# Fitting a nanobody to a helical face of PTS subunit IIA

The site on PTS lactose/cellobiose transporter subunit IIA from Holdemania poses a problem of mixed chemistry. Methionines and isoleucines lie among glutamates and aspartates on a largely helical surface, so a binder must cover greasy side chains while accommodating the charges beside them.

Target sequence: MTAEQLEEICFQIITYAGEARSCFIEALRHAKDADKTKARALLAEGNQHLIEAEKVHMQLIQREANDEPVEIKMILMHAEDLMMSADTIHILIEELIPLL

Starting nanobody: EVQLLESGGGLVQPGGSLRLSCAASGFTFIDYILSWVRQAPGKGPEWVSGINVIRGGIYYADSVKGRFTISRDNSKNTLYLQMNSLRAEDTAVYYCARHHFRPLEREGNYRGQGTLVTVSS

The predicted pose of the binder on its target:
Amino acid sequence: MTAEQLEEICFQIITYAGEARSCFIEALRHAKDADKTKARALLAEGNQHLIEAEKVHMQLIQREANDEPVEIKMILMHAEDLMMSADTIHILIEELIPLL
Amino acid sequence: EVQLLESGGGLVQPGGSLRLSCAASGFTFIDYILSWVRQAPGKGPEWVSGINVIRGGIYYADSVKGRFTISRDNSKNTLYLQMNSLRAEDTAVYYCARHHFRPLEREGNYRGQGTLVTVSS
Repeated sequence: MTAEQLEEICFQIITYAGEARSCFIEALRHAKDADKTKARALLAEGNQHLIEAEKVHMQLIQREANDEPVEIKMILMHAEDLMMSADTIHILIEELIPLL
Repeated sequence: EVQLLESGGGLVQPGGSLRLSCAASGFTFIDYILSWVRQAPGKGPEWVSGINVIRGGIYYADSVKGRFTISRDNSKNTLYLQMNSLRAEDTAVYYCARHHFRPLEREGNYRGQGTLVTVSS
């Protein structure tokens, strides 16, 4: 895997994860305004973006599982942090919405 | 404690089917992919399939697409691999594995003891 290929994978992850986070946070805002139908629609949309991020990220997991290690760079750490942030926000908001 | 216990391996003829199971326990579902990784005698490990335990996203290696199906049963906390149209090259020890998304947290990766699948006439 070239450095350019890794950077491209990382940018795709960052884009999809960022879109997912925006959807999840907006879902919470609609739930606070008692619009749980819109909130759930936004959760579904954000989840779809996160699936796309995961799909791209699986290329790296597959390489590591095959003993073909991926070089750890700051952009990769950033991409994975954004994915985990979006995933954590998703879980939290799903638990919070029924309480509102 | 994290535990991953594989079962369902055995001897099967080419073209046959087999279903593997992995009983999972002892961990939270955040930040993980559960996967199947296989290792043929004298060869390196080969990732086969994975599933996100929260989101349900499902992934396959090209070598098994269309023949293998990964699934899970949340009520039994169990991961499955349905293997159809088996070939001699599918002969391997199959491991259930847990992968952390972050490289810096690789110490959280686990795999079981494995179950042997032999595809032979």

Numbering runs sequentially along each chain, without an antibody scheme. At the outset, the binder's CDR2 lies by target Glu54, its framework Trp47 rests on target Met58, Gln62 and Ala65, and its CDR3 reaches target residues from His57 to Met84.

Each candidate is compared with its parent, the best design so far. All structures and outcomes here are computational predictions about the interface, not measurements.

## Phe101Arg

With Phe101Arg in CDR3, the binder is predicted to outperform the parent. The phenyl ring lies against target His57, Met83 and Met84, whereas arginine forms a salt bridge with target Asp87. Pairing that carboxylate seems worth more than the packing given up. The change is kept.

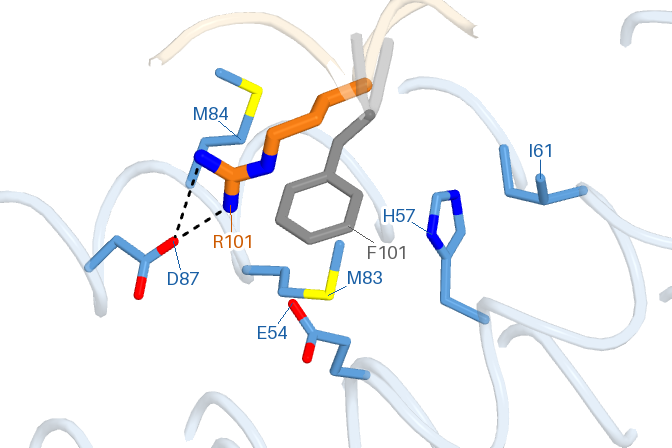
Phe101Arg near target His57, Met83, Met84 and Asp87, with the old side chain gray, the new one orange and target residues blue. These views use one predicted model apiece and draw its polar contacts as dashes; the text counts only contacts that most of the models share.

## Gly50Met, Pro103Lys and Asn109Lys

Together, Gly50Met, Pro103Lys and Asn109Lys reduce predicted affinity. The new CDR2 methionine reaches target Met58, Ile61 and Gln62, but in CDR3, Lys103 only grazes target Glu80 and Lys109 loses asparagine's hydrogen bond to target Glu64. Binder Arg102 also releases target Asp81. The polar losses may outweigh the added packing, and the parent stays.

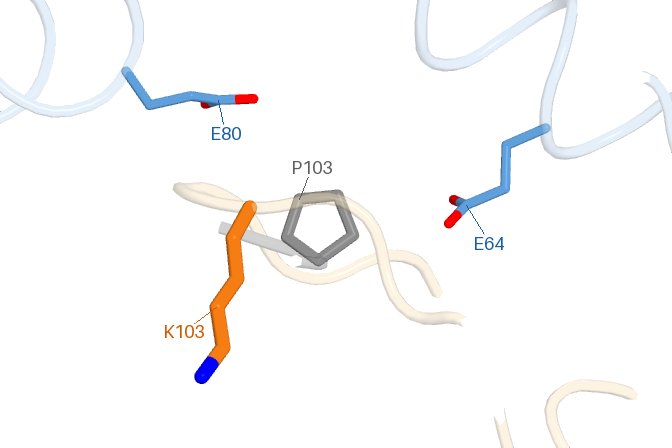
Pro103Lys beside target Glu64 and Glu80.

## Arg55Leu, His100Trp and Leu104Phe

A candidate with Arg55Leu, His100Trp and Leu104Phe is expected to bind far more weakly. It cannot be placed reliably, so its contacts are unknown. In the parent, CDR2 Arg55 hydrogen-bonds to target Asn47 and His90 and pairs with Asp87. Leucine can do none of this, though the bulkier CDR3 residues could also be responsible.

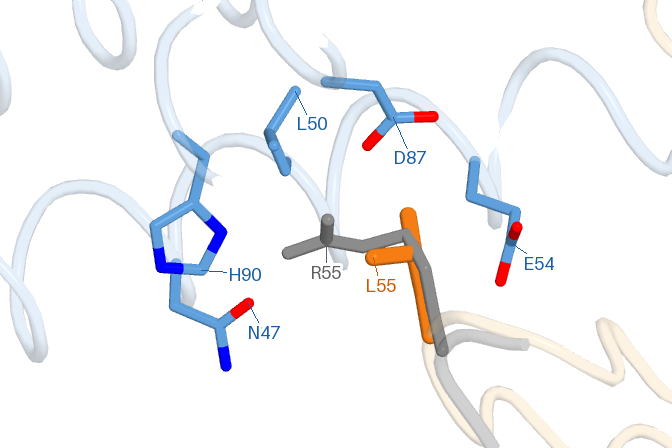
Arg55Leu, laid onto the parent's pose, with target Asn47, Asp87 and His90.

## Leu104Val

The Leu104Val variant engages the target about as strongly as the parent in the model. This CDR3 leucine touches target Ile72, Leu76 and Met77, while valine retains only Met77. The extra reach apparently adds little, and the change is not adopted.

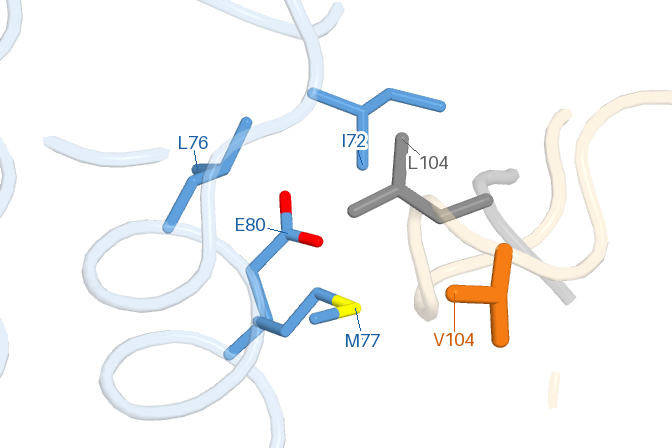
Leu104Val beside target Ile72, Leu76 and Met77.

## Arg101Lys

With Arg101Lys, predicted performance is about level with the parent's. Lysine preserves the bridge to target Asp87, adding contact with Met84 and a backbone hydrogen bond to His57. Either long cation seems to serve, and arginine stays.

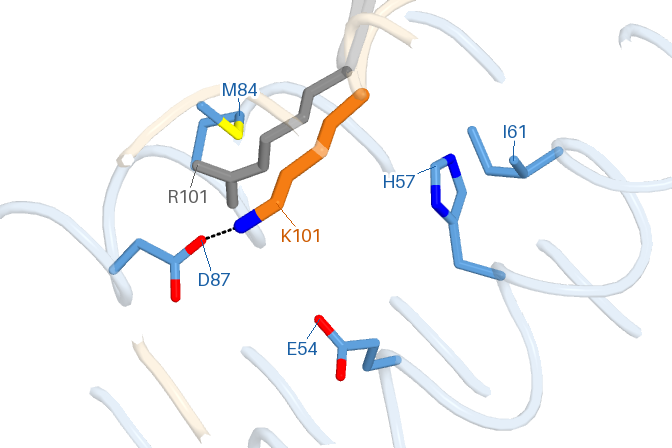
Arg101Lys with target His57, Met84 and Asp87.

## Arg102Asn

Arg102Asn is computed to lower affinity. This CDR3 arginine pairs with target Asp81 and leans on Met84. Asparagine, shorter and neutral, finds no lasting partner, which probably explains the loss.

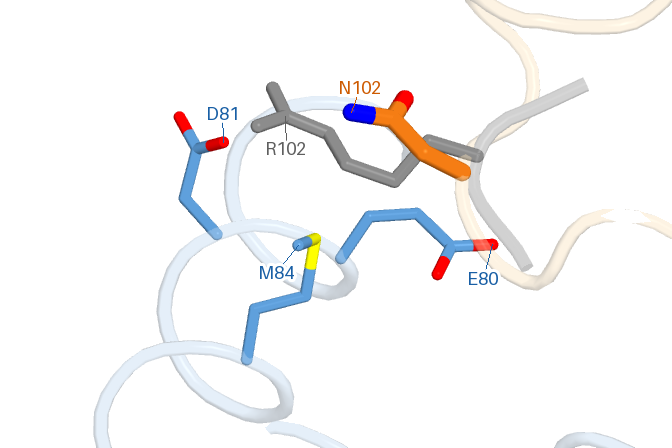
Arg102Asn near target Asp81 and Met84.

## Asn52Asp, Arg55Ser and Arg102Ser

Combining Asn52Asp, Arg55Ser and Arg102Ser gives weaker predicted binding. In CDR2, Asp52 replaces a hydrogen bond to target Glu54 with a close approach of like charges. Binder Ser55 hydrogen-bonds to that glutamate, but the serines forfeit the bridges to target Asp87 and Asp81. Each change makes the binder more negative against an acidic surface, so none can be singled out.

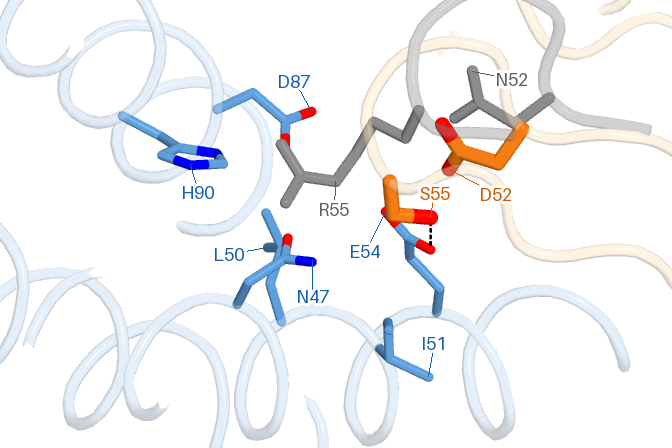
Arg55Ser and Asn52Asp with target Asn47, Glu54, Asp87 and His90.

## Ile33Arg, Arg101Phe and Leu104Trp

The variant bearing Ile33Arg, Arg101Phe and Leu104Trp is predicted to engage far less strongly, and no trustworthy binding geometry emerges. It puts a charge where CDR1 meets target Met58, removes a partner of target Asp87 and enlarges binder residue 104. Any of these could contribute.

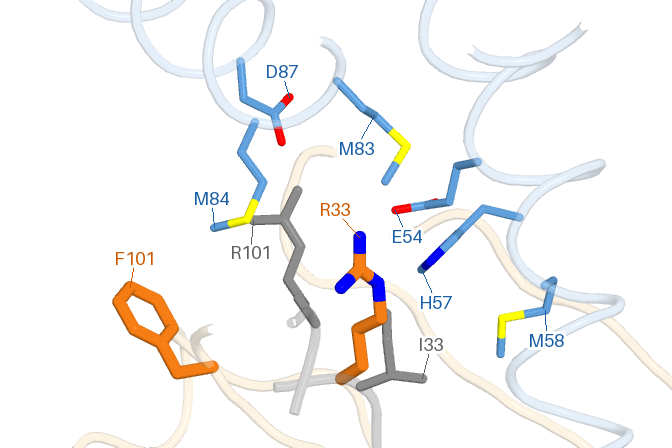
Arg101Phe and Ile33Arg, superimposed on the parent's pose, with target Met58, Met84 and Asp87.

## Asn109Thr

With Asn109Thr, the modelled binder underperforms the parent. Asparagine hydrogen-bonds to target Glu64, which threonine only brushes, perhaps because its hydroxyl sits too near the backbone. Binder Leu104 also loses touch with target Ile72.

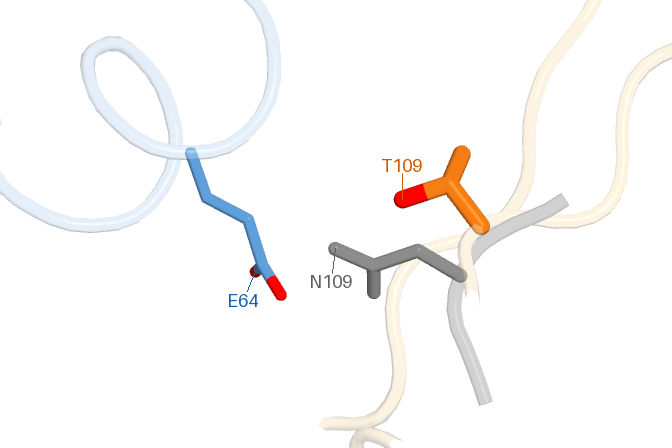
Asn109Thr beside target Glu64.

## Asn109His

Asn109His reduces computed affinity. The ring rests against target Glu64 without restoring the hydrogen bond. Taken with threonine, this suggests that in this parent mere proximity cannot replace the amide's bond.

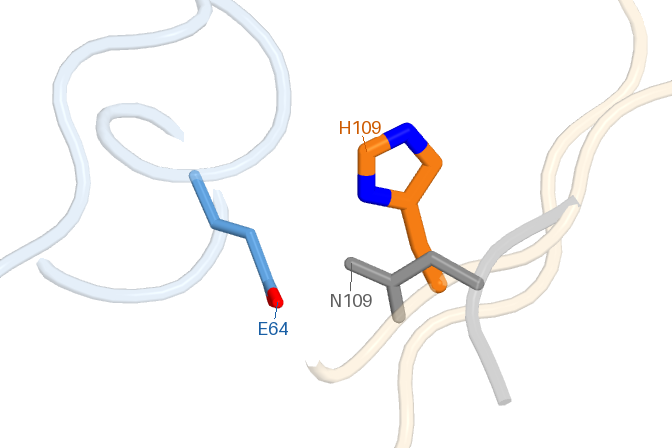
Asn109His beside target Glu64.

## Asn52Ile, Gly57Thr and His99Leu

The candidate with Asn52Ile, Gly57Thr and His99Leu is predicted to bind far more strongly. CDR2 contacts reorganize around target Glu54: binder Ile52 lies against it, Thr57 supplies a hydrogen bond in place of Asn52's, and Arg55 gains a salt bridge to it. In CDR3, Leu99 only skims target Ile61 and Ala65, where histidine sits closer, and binder Asn109 loses its bond to target Glu64.

Better enclosure of the target's Glu54 is a plausible cause, but the contributions cannot be separated. All three changes carry forward.

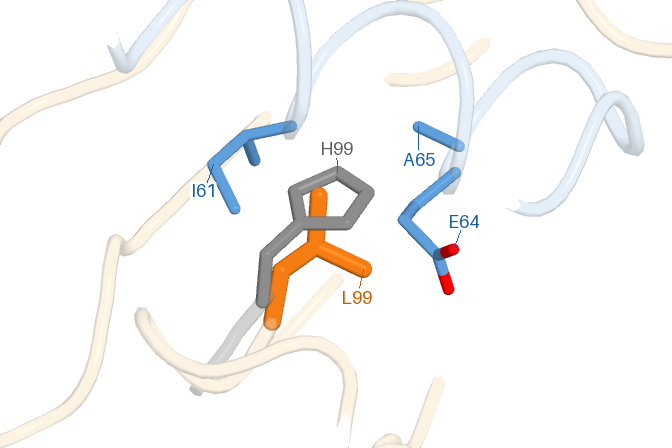
His99Leu with target Ile61, Glu64 and Ala65.

## Leu104Ala

The Leu104Ala variant is modelled to engage more strongly than its parent. Alanine keeps the contact with target Ile72, and binder Leu99 now settles onto target Ile61. Trimming may help the loop seat, although valine's neutral result in the earlier parent shows that smaller is not always better. Alanine is kept.

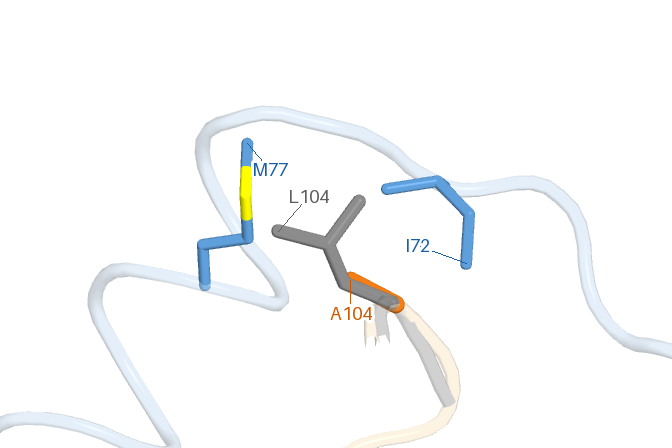
Leu104Ala near target Ile72 and Met77.

## Arg55Lys, Thr57Gln and Leu99Tyr

With Arg55Lys, Thr57Gln and Leu99Tyr, predicted performance falls far below the parent's. Lysine still bonds to target Asn47 and His90 but drops the bridge to Glu54, and glutamine loses threonine's hydrogen bond to that same carboxylate. Tyrosine spreads over target Ile61, Glu64 and Ala65, while binder Pro103 loses its packing. Either the loosened CDR2 or the added bulk could be at fault.

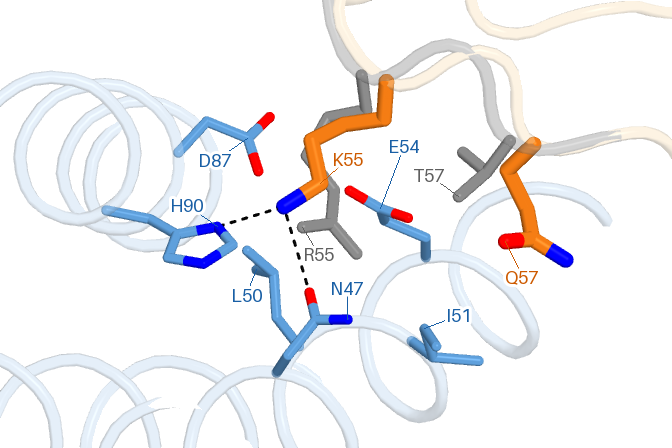
Arg55Lys and Thr57Gln with target Asn47, Glu54 and His90.

## Arg101Val

Arg101Val sharply reduces predicted affinity, leaving no dependable model of the complex. The parent's arginine pairs with target Asp87 and makes a backbone hydrogen bond to His57. Short, branched valine presumably lacks both the charge and the reach this position favors.

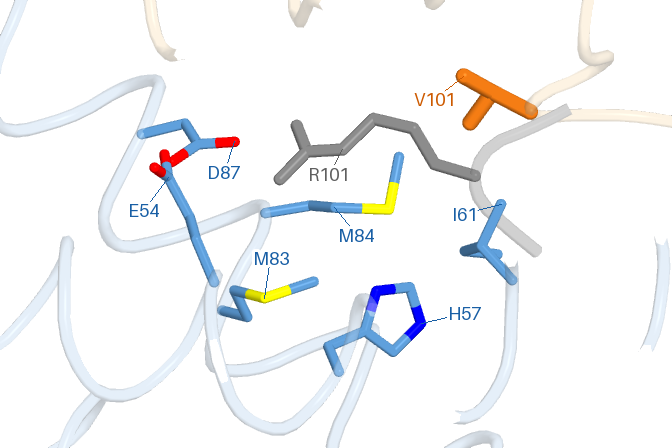
Arg101Val, overlaid on the parent's pose, with target His57 and Asp87.

## Arg102Tyr

The Arg102Tyr candidate is expected to bind far more weakly. Tyrosine retains contact with target Glu80 and Met84, touches His57 and hydrogen-bonds to Asp87, but the Asp81 bridge disappears. Binder Leu99 also leaves target Ile61. The new contacts apparently cannot repay the lost charge pair and disturbed neighbors.

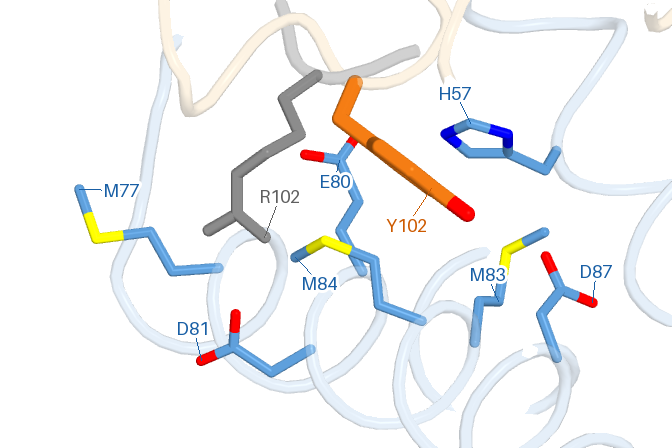
Arg102Tyr among target His57, Asp81, Met84 and Asp87.

## Ile52Val

In the prediction, the Ile52Val variant engages about as strongly as the parent. Both branched side chains rest on target Glu54, so the extra carbon seems dispensable. Isoleucine stays.

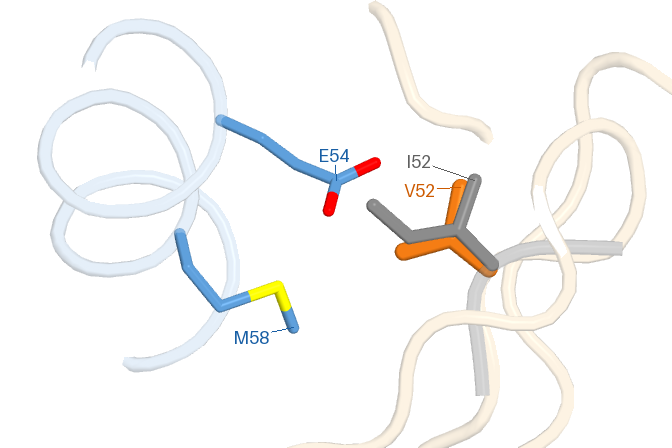
Ile52Val beside target Glu54 and Met58.

## Pro103Gln

With Pro103Gln, the binder is computed to perform much like the parent. Proline's contacts with target Glu64 and Val70 give way to packing against Leu76 and hydrogen bonding to Glu80, while binder Ala104 leaves target Ile72. The exchange looks roughly even, and proline remains.

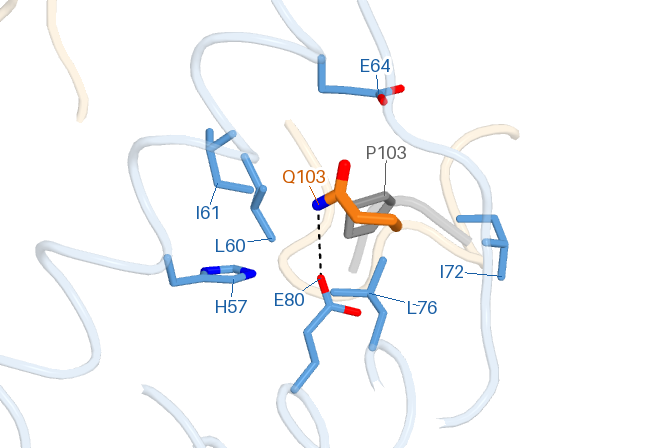
Pro103Gln with target Glu64, Leu76 and Glu80.

## Arg102Lys

Arg102Lys is essentially neutral for predicted affinity. Lysine reproduces the bridge to target Asp81 and the contacts with Glu80 and Met84. Set beside asparagine and tyrosine, it points to positive charge as the important feature. The parent is retained.

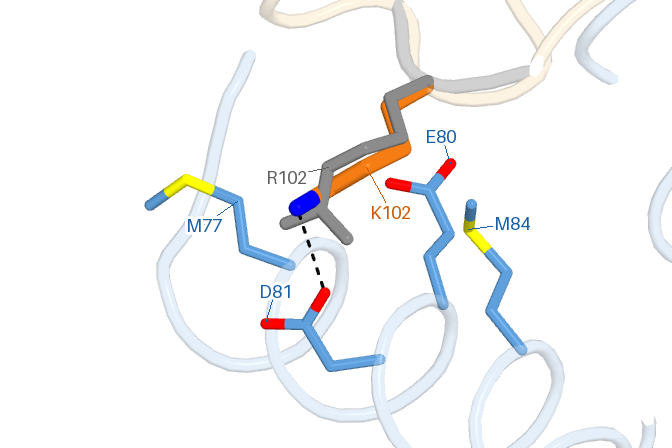
Arg102Lys with target Glu80, Asp81 and Met84.

## What this target wants

The best design carries Asn52Ile, Gly57Thr, His99Leu, Phe101Arg and Leu104Ala. It is predicted to be far better than the start, with a confidently modelled interface.

Final nanobody: EVQLLESGGGLVQPGGSLRLSCAASGFTFIDYILSWVRQAPGKGPEWVSGIIVIRGTIYYADSVKGRFTISRDNSKNTLYLQMNSLRAEDTAVYYCARLHRRPAEREGNYRGQGTLVTVSS

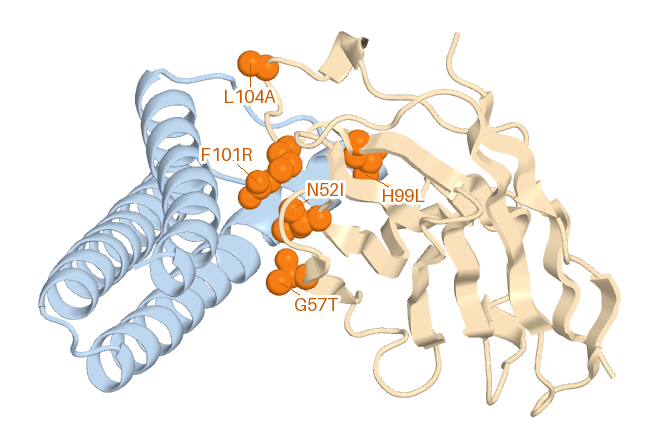
The whole final complex, with the target pale blue, the binder pale orange and side chains that differ from the start as orange spheres.

The predictions favor long cations, arginine or lysine, at binder positions 101 and 102, facing target Asp87 and Asp81 respectively. Around target Glu54, they favor a CDR2 combining Arg55, Thr57 and a branched hydrophobe at 52, although that evidence comes mostly from grouped changes. Alanine suits binder position 104, and 103 accepts proline or glutamine. Binder Ile33, Trp47 and Tyr59 cover target Met58, and binder Arg106 pairs with target Glu64, but none of these is varied alone.

The models argue against removing the binder's positive charges at 101 and 102, even for extra aromatic contact, and against replacing Asn109 where it bonds to target Glu64. More tentatively, they disfavor an acid beside target Glu54 and large aromatics at binder positions 99, 100 and 104.